# Nanobody substitutions against a bacteriocin immunity protein

The surface this nanobody covers is mostly helical, with adjoining loops, and mixes charged, polar and hydrophobic side chains. It belongs to the target, a bacteriocin immunity protein from Burkholderiaceae.

Target: MNRDELIVLIGRMRESNYASDEEAENDIEILNRNVADPYAMDYIFQKEYEDMSLEEVVDKILSYRPIQL

Starting nanobody: QVQLVESGGGLVQPGGSLRLSCAASGFTRDSFGMYALGWFRQAPGQGLEAVAAISSFGSSTYYADSVKGRFTISRDNSKNTLYLQMNSLRAEDTAVYYCAASSRLLTTNAEYYDYWGQGTLVTVSS

This is the structural model for those sequences.
């Protein structure tokens, strides 16, 4: 999933205007399959990150490096 | 700041019932419903065990084999609350029960749970 696709996904999640639980769950599943950062949902939703733009959130997610040890 | 607080634990006889509640606060943007939730337990001298889990909006559930048919997990996203109805309790159900929230849809792996409550003690004894 490329940067532009993540911006669209995360923008949709932040708006949270889902018509059904299935729509919301599909977006969460897409995020979980494509994003390794365990804190990605916090960057999207939580107060600590509410001043981050969508681009800043996506760039933070894409810069995540898991500990390999 | 996210907080999870369990309640409803106590002393009960074998065959009895308890209902655990987990009150959540601090989930901004009304985001509680976007998180999967789970109940874990730890008996004295034992490791942590996944008891039940529920998906973000409640469409899917998981139960450990040891509790299937006796325990029911549920959530009320309008009240930011997770529940565990425990029926037909047995001595082996004695444990500290923890609620937890995860950014994954549905998981039994405790490593994927980001937020944890303090625990509530359930004692099943005659």

Every structure here is computed, and every binding outcome is inferred from those structures without measurement. Numbering runs sequentially along each chain, with no antibody scheme. Each mutant is built on and compared with the working design, the best so far. Substituted residues belong to the binder, and the partners they touch belong to the target.

## Asp114His

Asp114 lies in CDR3, the third binding loop, and has no assignable contacts because the starting design does not dock reliably. With histidine, predicted binding is greatly improved, and this mutant becomes the working design. His114 rests against target Tyr39 and hydrogen-bonds to Asp42, a carboxylate that probably repels the original aspartate.

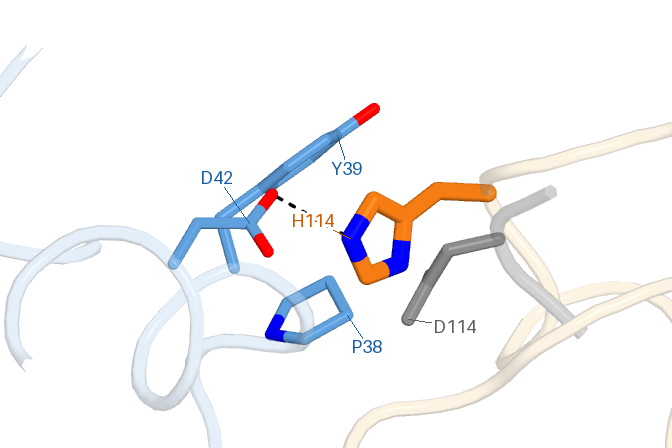
Asp114His beside target Pro38, Tyr39 and Asp42, with the old side chain gray, the new one orange and target residues blue. In every panel, a dashed line is a polar contact in that particular model; the text follows the consensus of the predictions, so the two can differ.

## Thr28Ser + Tyr35Arg

In CDR1, Thr28 hydrogen-bonds to target Gln46 and the backbones of Phe45 and Lys47. Tyr35 lies against Met41 and hydrogen-bonds to Asp42 and Gln46. The pair is predicted to diminish binding sharply. Arg35 forms a salt bridge with Asp42, but the side-chain bonds to Gln46 disappear, which may outweigh that gain.

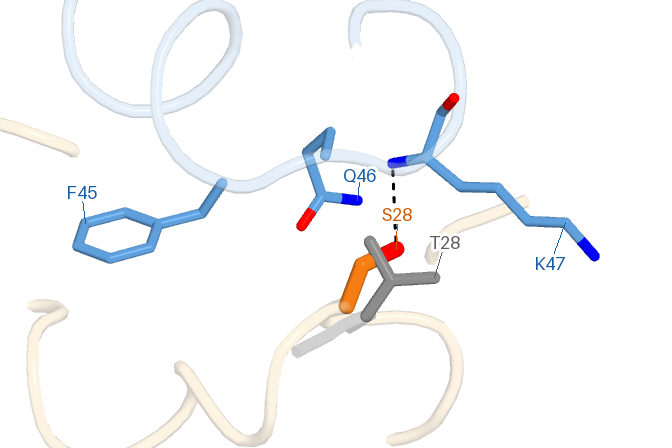
Thr28Ser beside target Phe45, Gln46 and Lys47.

## Arg29Ser

Arg29 in CDR1 leans on target Phe45 and, despite their shared charge, Arg14. Serine leaves predicted binding much reduced. It makes no lasting contact, suggesting that the long side chain's packing is worth more than the repulsion costs.

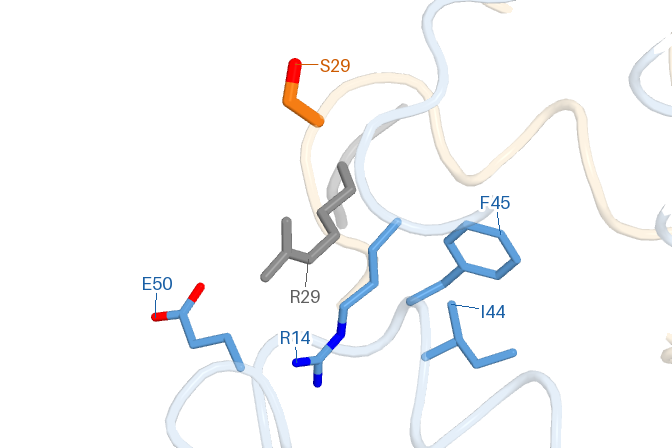
Arg29Ser near target Arg14 and Phe45.

## Tyr35Arg

Here Tyr35, the partner of target Met41, Asp42 and Gln46, changes alone. Predicted binding is reduced. The salt bridge to Asp42 forms again, while binder positions 28, 31 and 35 lose hydrogen bonds to Gln46, so tyrosine seems to support a wider network. The milder loss implies that Thr28Ser adds to the earlier pair's penalty.

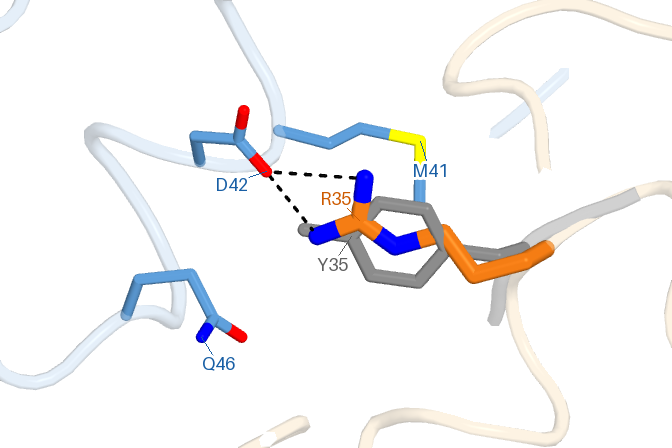
Tyr35Arg with target Met41, Asp42 and Gln46.

## Tyr35Phe + His114Tyr

Tyr35 and His114 both hydrogen-bond to target Asp42. Replacing them together is predicted to diminish binding greatly, and no reliable complex emerges. Phenylalanine lacks tyrosine's hydrogen-bonding hydroxyl, a plausible cost, although either substitution could contribute.

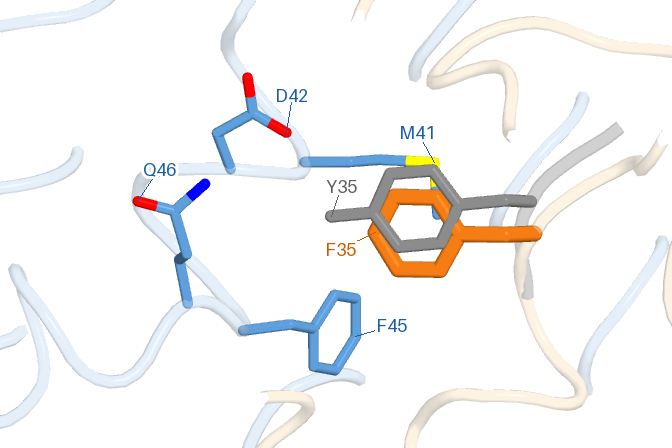
Tyr35Phe facing target Met41, Asp42 and Gln46.

## Phe57Leu + Arg104Ser

Phe57 in CDR2 covers target Asp21, Ala24 and Glu25, while Arg104 in CDR3 hydrogen-bonds to the backbones of Asn32 and Val35. Predicted binding is strongly reduced. Leu57 gives up Ala24, Ser104 only grazes Asn32, and binder Leu105 loses its backbone bond to Asn32. Lost reach at either position may be responsible.

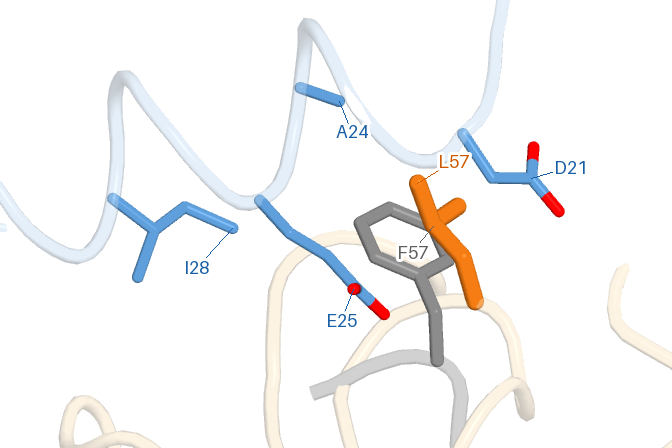
Phe57Leu over target Asp21, Ala24 and Glu25.

## His114Tyr

His114, which touches target Tyr39 and bonds to Asp42, is now replaced alone. The substitution is predicted to diminish binding. Tyr114 settles against Pro38 and Tyr39 without bonding to Asp42, and binder Tyr35 loses its bond to the Asp42 backbone. The smaller histidine ring apparently places its polar group better.

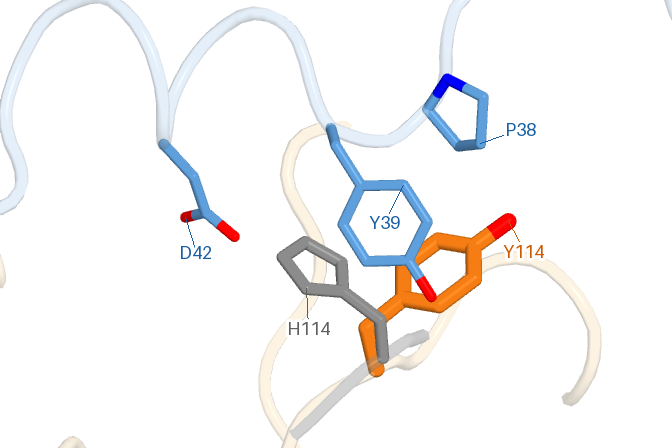
His114Tyr beside target Pro38, Tyr39 and Asp42.

## Arg29Thr + His114Asp

Arg29 contacts target Arg14 and Phe45, and His114 contacts Tyr39 and Asp42. With both replaced, predicted binding is greatly reduced and docking becomes uncertain. The mutant probably combines lost packing at position 29 with renewed repulsion from Asp42.

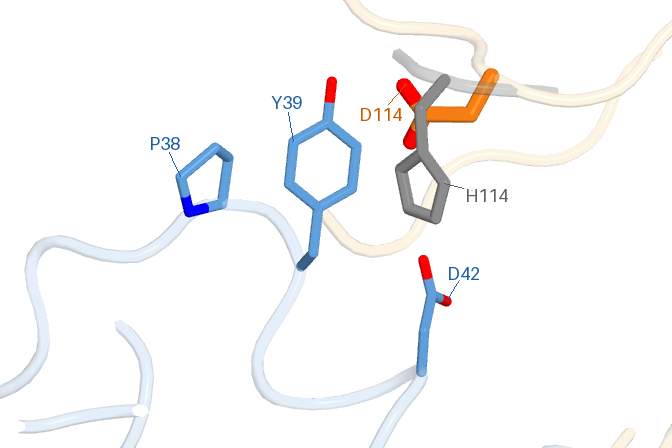
His114Asp near target Pro38, Tyr39 and Asp42.

## Phe27Glu

Phe27 in CDR1 only brushes target Gln46. Glutamate here is predicted to diminish binding severely, leaving no dependable placement. So light a contact does not explain the loss; the ring may instead support the loop's shape.

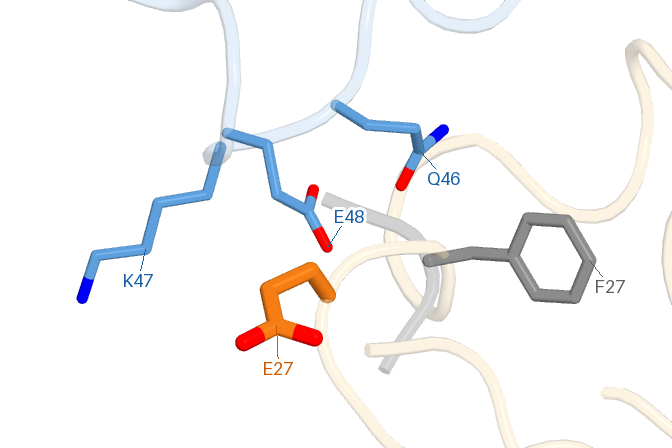
Phe27Glu, overlaid on the working design's pose, near target Gln46, Lys47 and Glu48.

## Met34Ile + His114Trp

Met34 in CDR1 nestles among target Ala24, Ile28 and Phe45, while His114 bonds to Asp42. Predicted binding is much reduced, with no trustworthy complex. Branched isoleucine may fit the hydrophobic patch less well than flexible methionine, or tryptophan may be too bulky near Asp42.

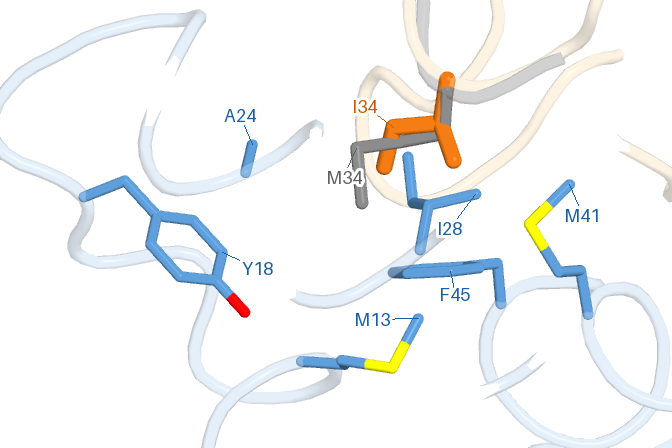
Met34Ile among target Met13, Ala24, Ile28 and Phe45.

## Ser31Tyr + His114Trp

Ser31 in CDR1 touches target Phe45 and hydrogen-bonds to Gln46; His114 meets Tyr39 and Asp42. These substitutions are predicted to diminish binding greatly, and the binder finds no reliable position. Crowding by either larger ring is a possible cause.

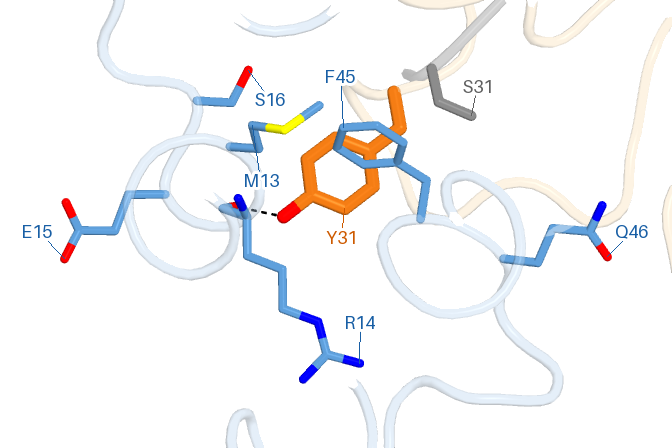
Ser31Tyr near target Arg14, Phe45 and Gln46.

## Tyr35Met + Arg104His

Tyr35 bonds to target Asp42 and Gln46, and Arg104 to the Asn32 and Val35 backbones. Predicted binding is sharply reduced, and new contacts cannot be assigned. Methionine has no hydroxyl and histidine lacks arginine's reach, so both polar anchors may suffer.

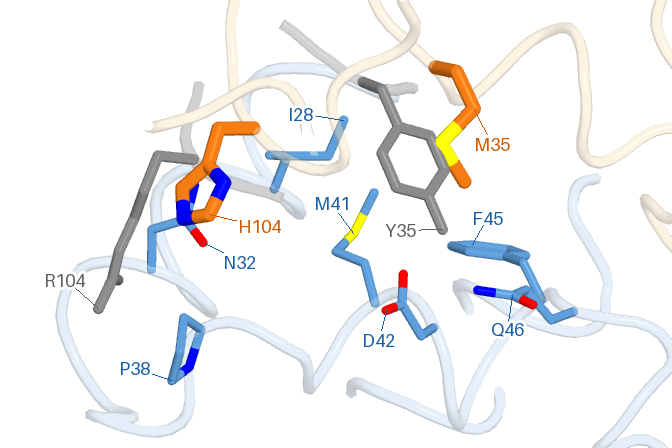
Tyr35Met and Arg104His with target Asn32, Met41, Asp42 and Gln46.

## Phe27Leu + Tyr112Phe

Phe27 skims target Gln46, and Tyr112 in CDR3 skims Pro38. Changing both leaves predicted binding greatly reduced, without a credible docking. The contacts offer little explanation, though a role for Phe27 in loop shape would again fit.

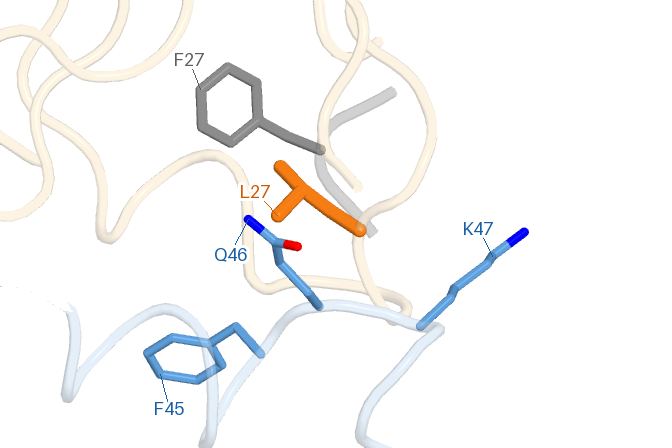
Phe27Leu beside target Phe45, Gln46 and Lys47.

## Ser31Asn

Ser31 sits against target Phe45 and bonds to Gln46. Asparagine is predicted to diminish binding strongly. It keeps these contacts, but binder Thr28 loses a hydrogen bond to Gln46. This modest change only partly explains the result; as with tyrosine, extra bulk may disturb the neighbors.

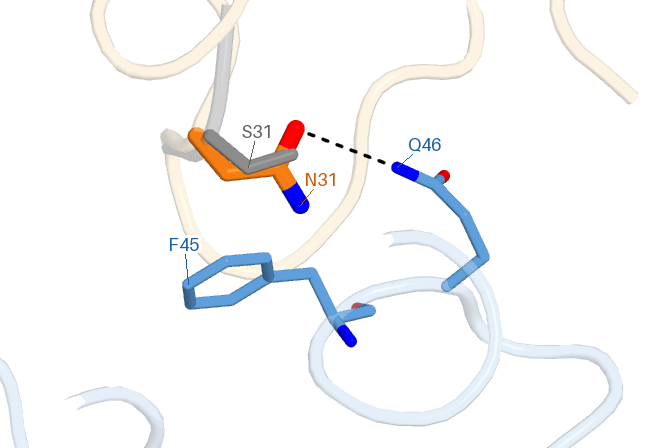
Ser31Asn against target Phe45 and Gln46.

## Ala36Gly + Glu111Tyr

Neither Ala36 in CDR1 nor Glu111 in CDR3 holds a persistent target contact. Predicted binding is improved, and both substitutions join His114 in the working design. Tyr111 lies against target Pro38 and hydrogen-bonds to Tyr64, while binder Ser103 and His114 gain bonds to the target backbone. The added contacts may explain the gain, though Gly36, still without a steady partner, could help indirectly.

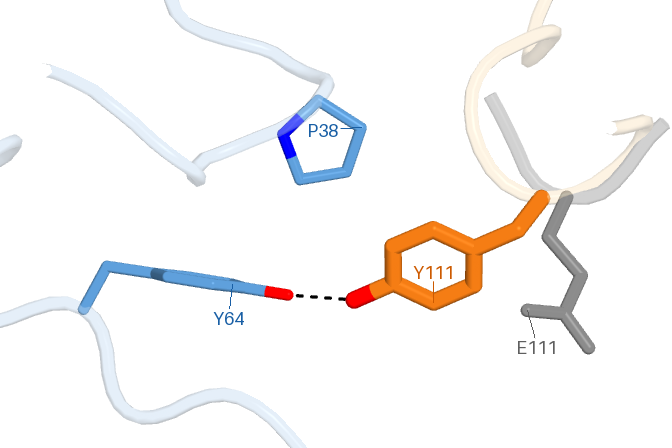
Glu111Tyr with target Pro38 and Tyr64.

## Phe57Gly + Ser103Gly

Phe57 covers target Asp21, Ala24 and Glu25. Ser103 in CDR3 bonds to Asn32 and the backbones of Pro38 and Met41. The pair is predicted to boost binding and is carried forward.

The backbones of binder Gly57 and Gly58 now hydrogen-bond to Glu25, Gly103 keeps the Asn32 bond, and Met34 reaches target Met13. Some hydrogen bonds go, including Tyr111 to target Tyr64 and Arg104 to target Val35. Glycine may let the loops approach more closely, but neither substitution can be credited alone.

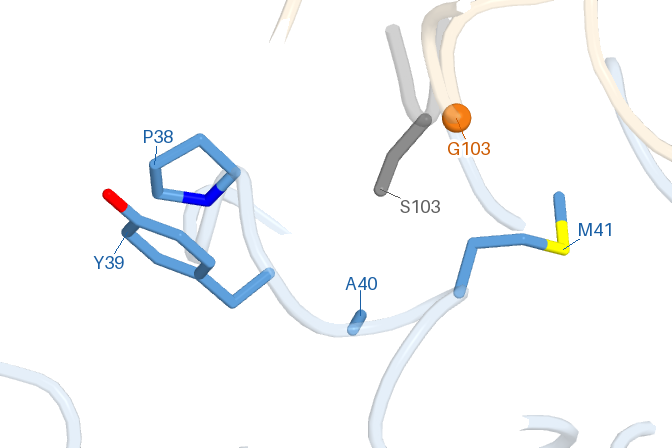
Ser103Gly near target Pro38, Tyr39 and Met41.

## Tyr35Ile + Tyr115His

Tyr35 bonds to target Met41, Asp42 and Gln46, and Tyr115 in CDR3 also bonds to Asp42. Predicted binding is greatly reduced, with no reliable arrangement of the partners. Isoleucine's side chain cannot hydrogen-bond, a likely cost; the share due to His115 is unknown.

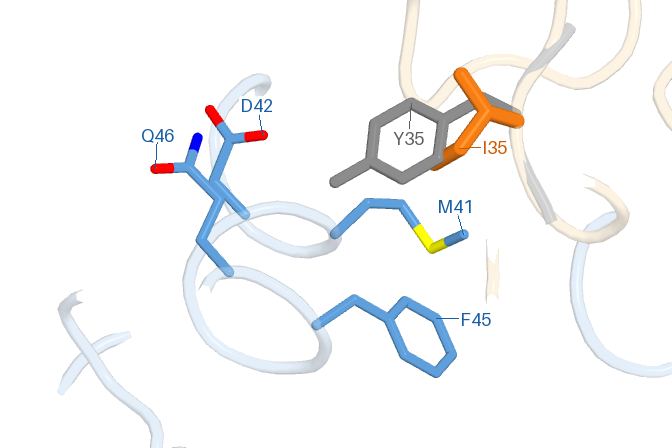
Tyr35Ile facing target Met41, Asp42 and Gln46.

## Phe27Ile + Arg104Ser

Phe27 lightly touches target Gln46, while Arg104 lies along Asn32 and bonds to its backbone. This mutant is predicted to diminish binding severely and cannot be placed with confidence. Altered CDR1 shape and a lost hold on Asn32 could both contribute.

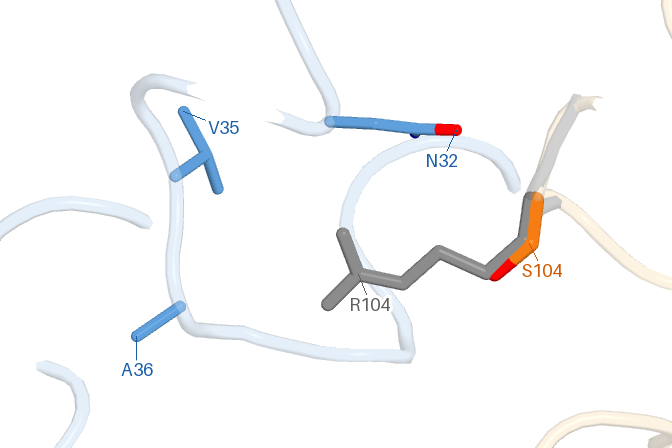
Arg104Ser beside target Asn32, Val35 and Ala36.

## Arg29Glu + Met34Tyr

Arg29 rests on target Arg14 and Phe45, and Met34 on Met13, Ala24, Ile28 and Phe45. Predicted binding is much reduced. Glu29 finds no stable contact, although its charge complements Arg14. Tyr34 bonds to Ser16 and touches Tyr18 but leaves Met13 and Ala24. The original packing seems to matter more than the new polar opportunities.

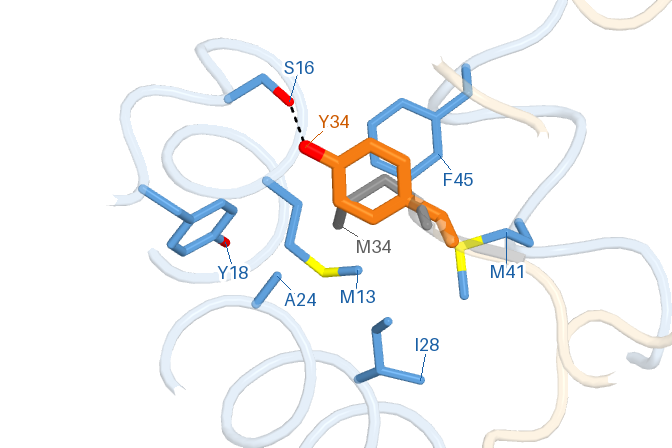
Met34Tyr among target Met13, Ser16, Tyr18, Ile28 and Phe45.

## Ala36Gly + Phe57Gly + Ser103Gly + Glu111Tyr + Asp114His

The best design overall carries these five substitutions. Its predicted binding is greatly improved over the start, and its interface is modelled with confidence.

Final nanobody: QVQLVESGGGLVQPGGSLRLSCAASGFTRDSFGMYGLGWFRQAPGQGLEAVAAISSGGSSTYYADSVKGRFTISRDNSKNTLYLQMNSLRAEDTAVYYCAASGRLLTTNAYYYHYWGQGTLVTVSS

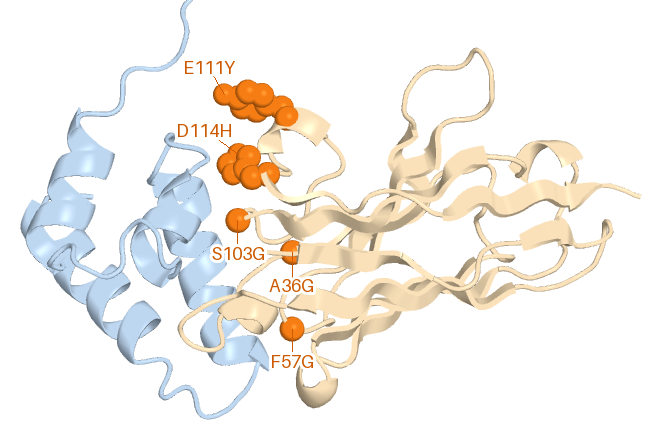
The final complex, with the target pale blue, the binder pale orange and side chains that differ from the start as orange spheres.

## What this target wants from a binder

The predictions favor hydrogen-bonding rings around target Asp42, supplied by binder Tyr35, His114 and Tyr115. In CDR1 they favor small polar Thr28 and Ser31 beside target Gln46, long Arg29 against Phe45, and flexible Met34 in the hydrophobic patch. Binder Phe27 appears worth keeping despite its faint contact.

Target Glu25 takes hydrogen bonds from the serines and glycine backbones of CDR2, and target Asn32 is held by binder Gly103, Arg104 and Leu105. Glycines at 57 and 103 are favored as a pair, as is Gly36 with Tyr111.

The predictions argue against acidic or larger aromatic residues at binder position 114, extra bulk at 31, shorter side chains at 29, and replacing Tyr35 even for a salt bridge. Changes at 34 and 104 also fare poorly, although they appear only alongside other substitutions.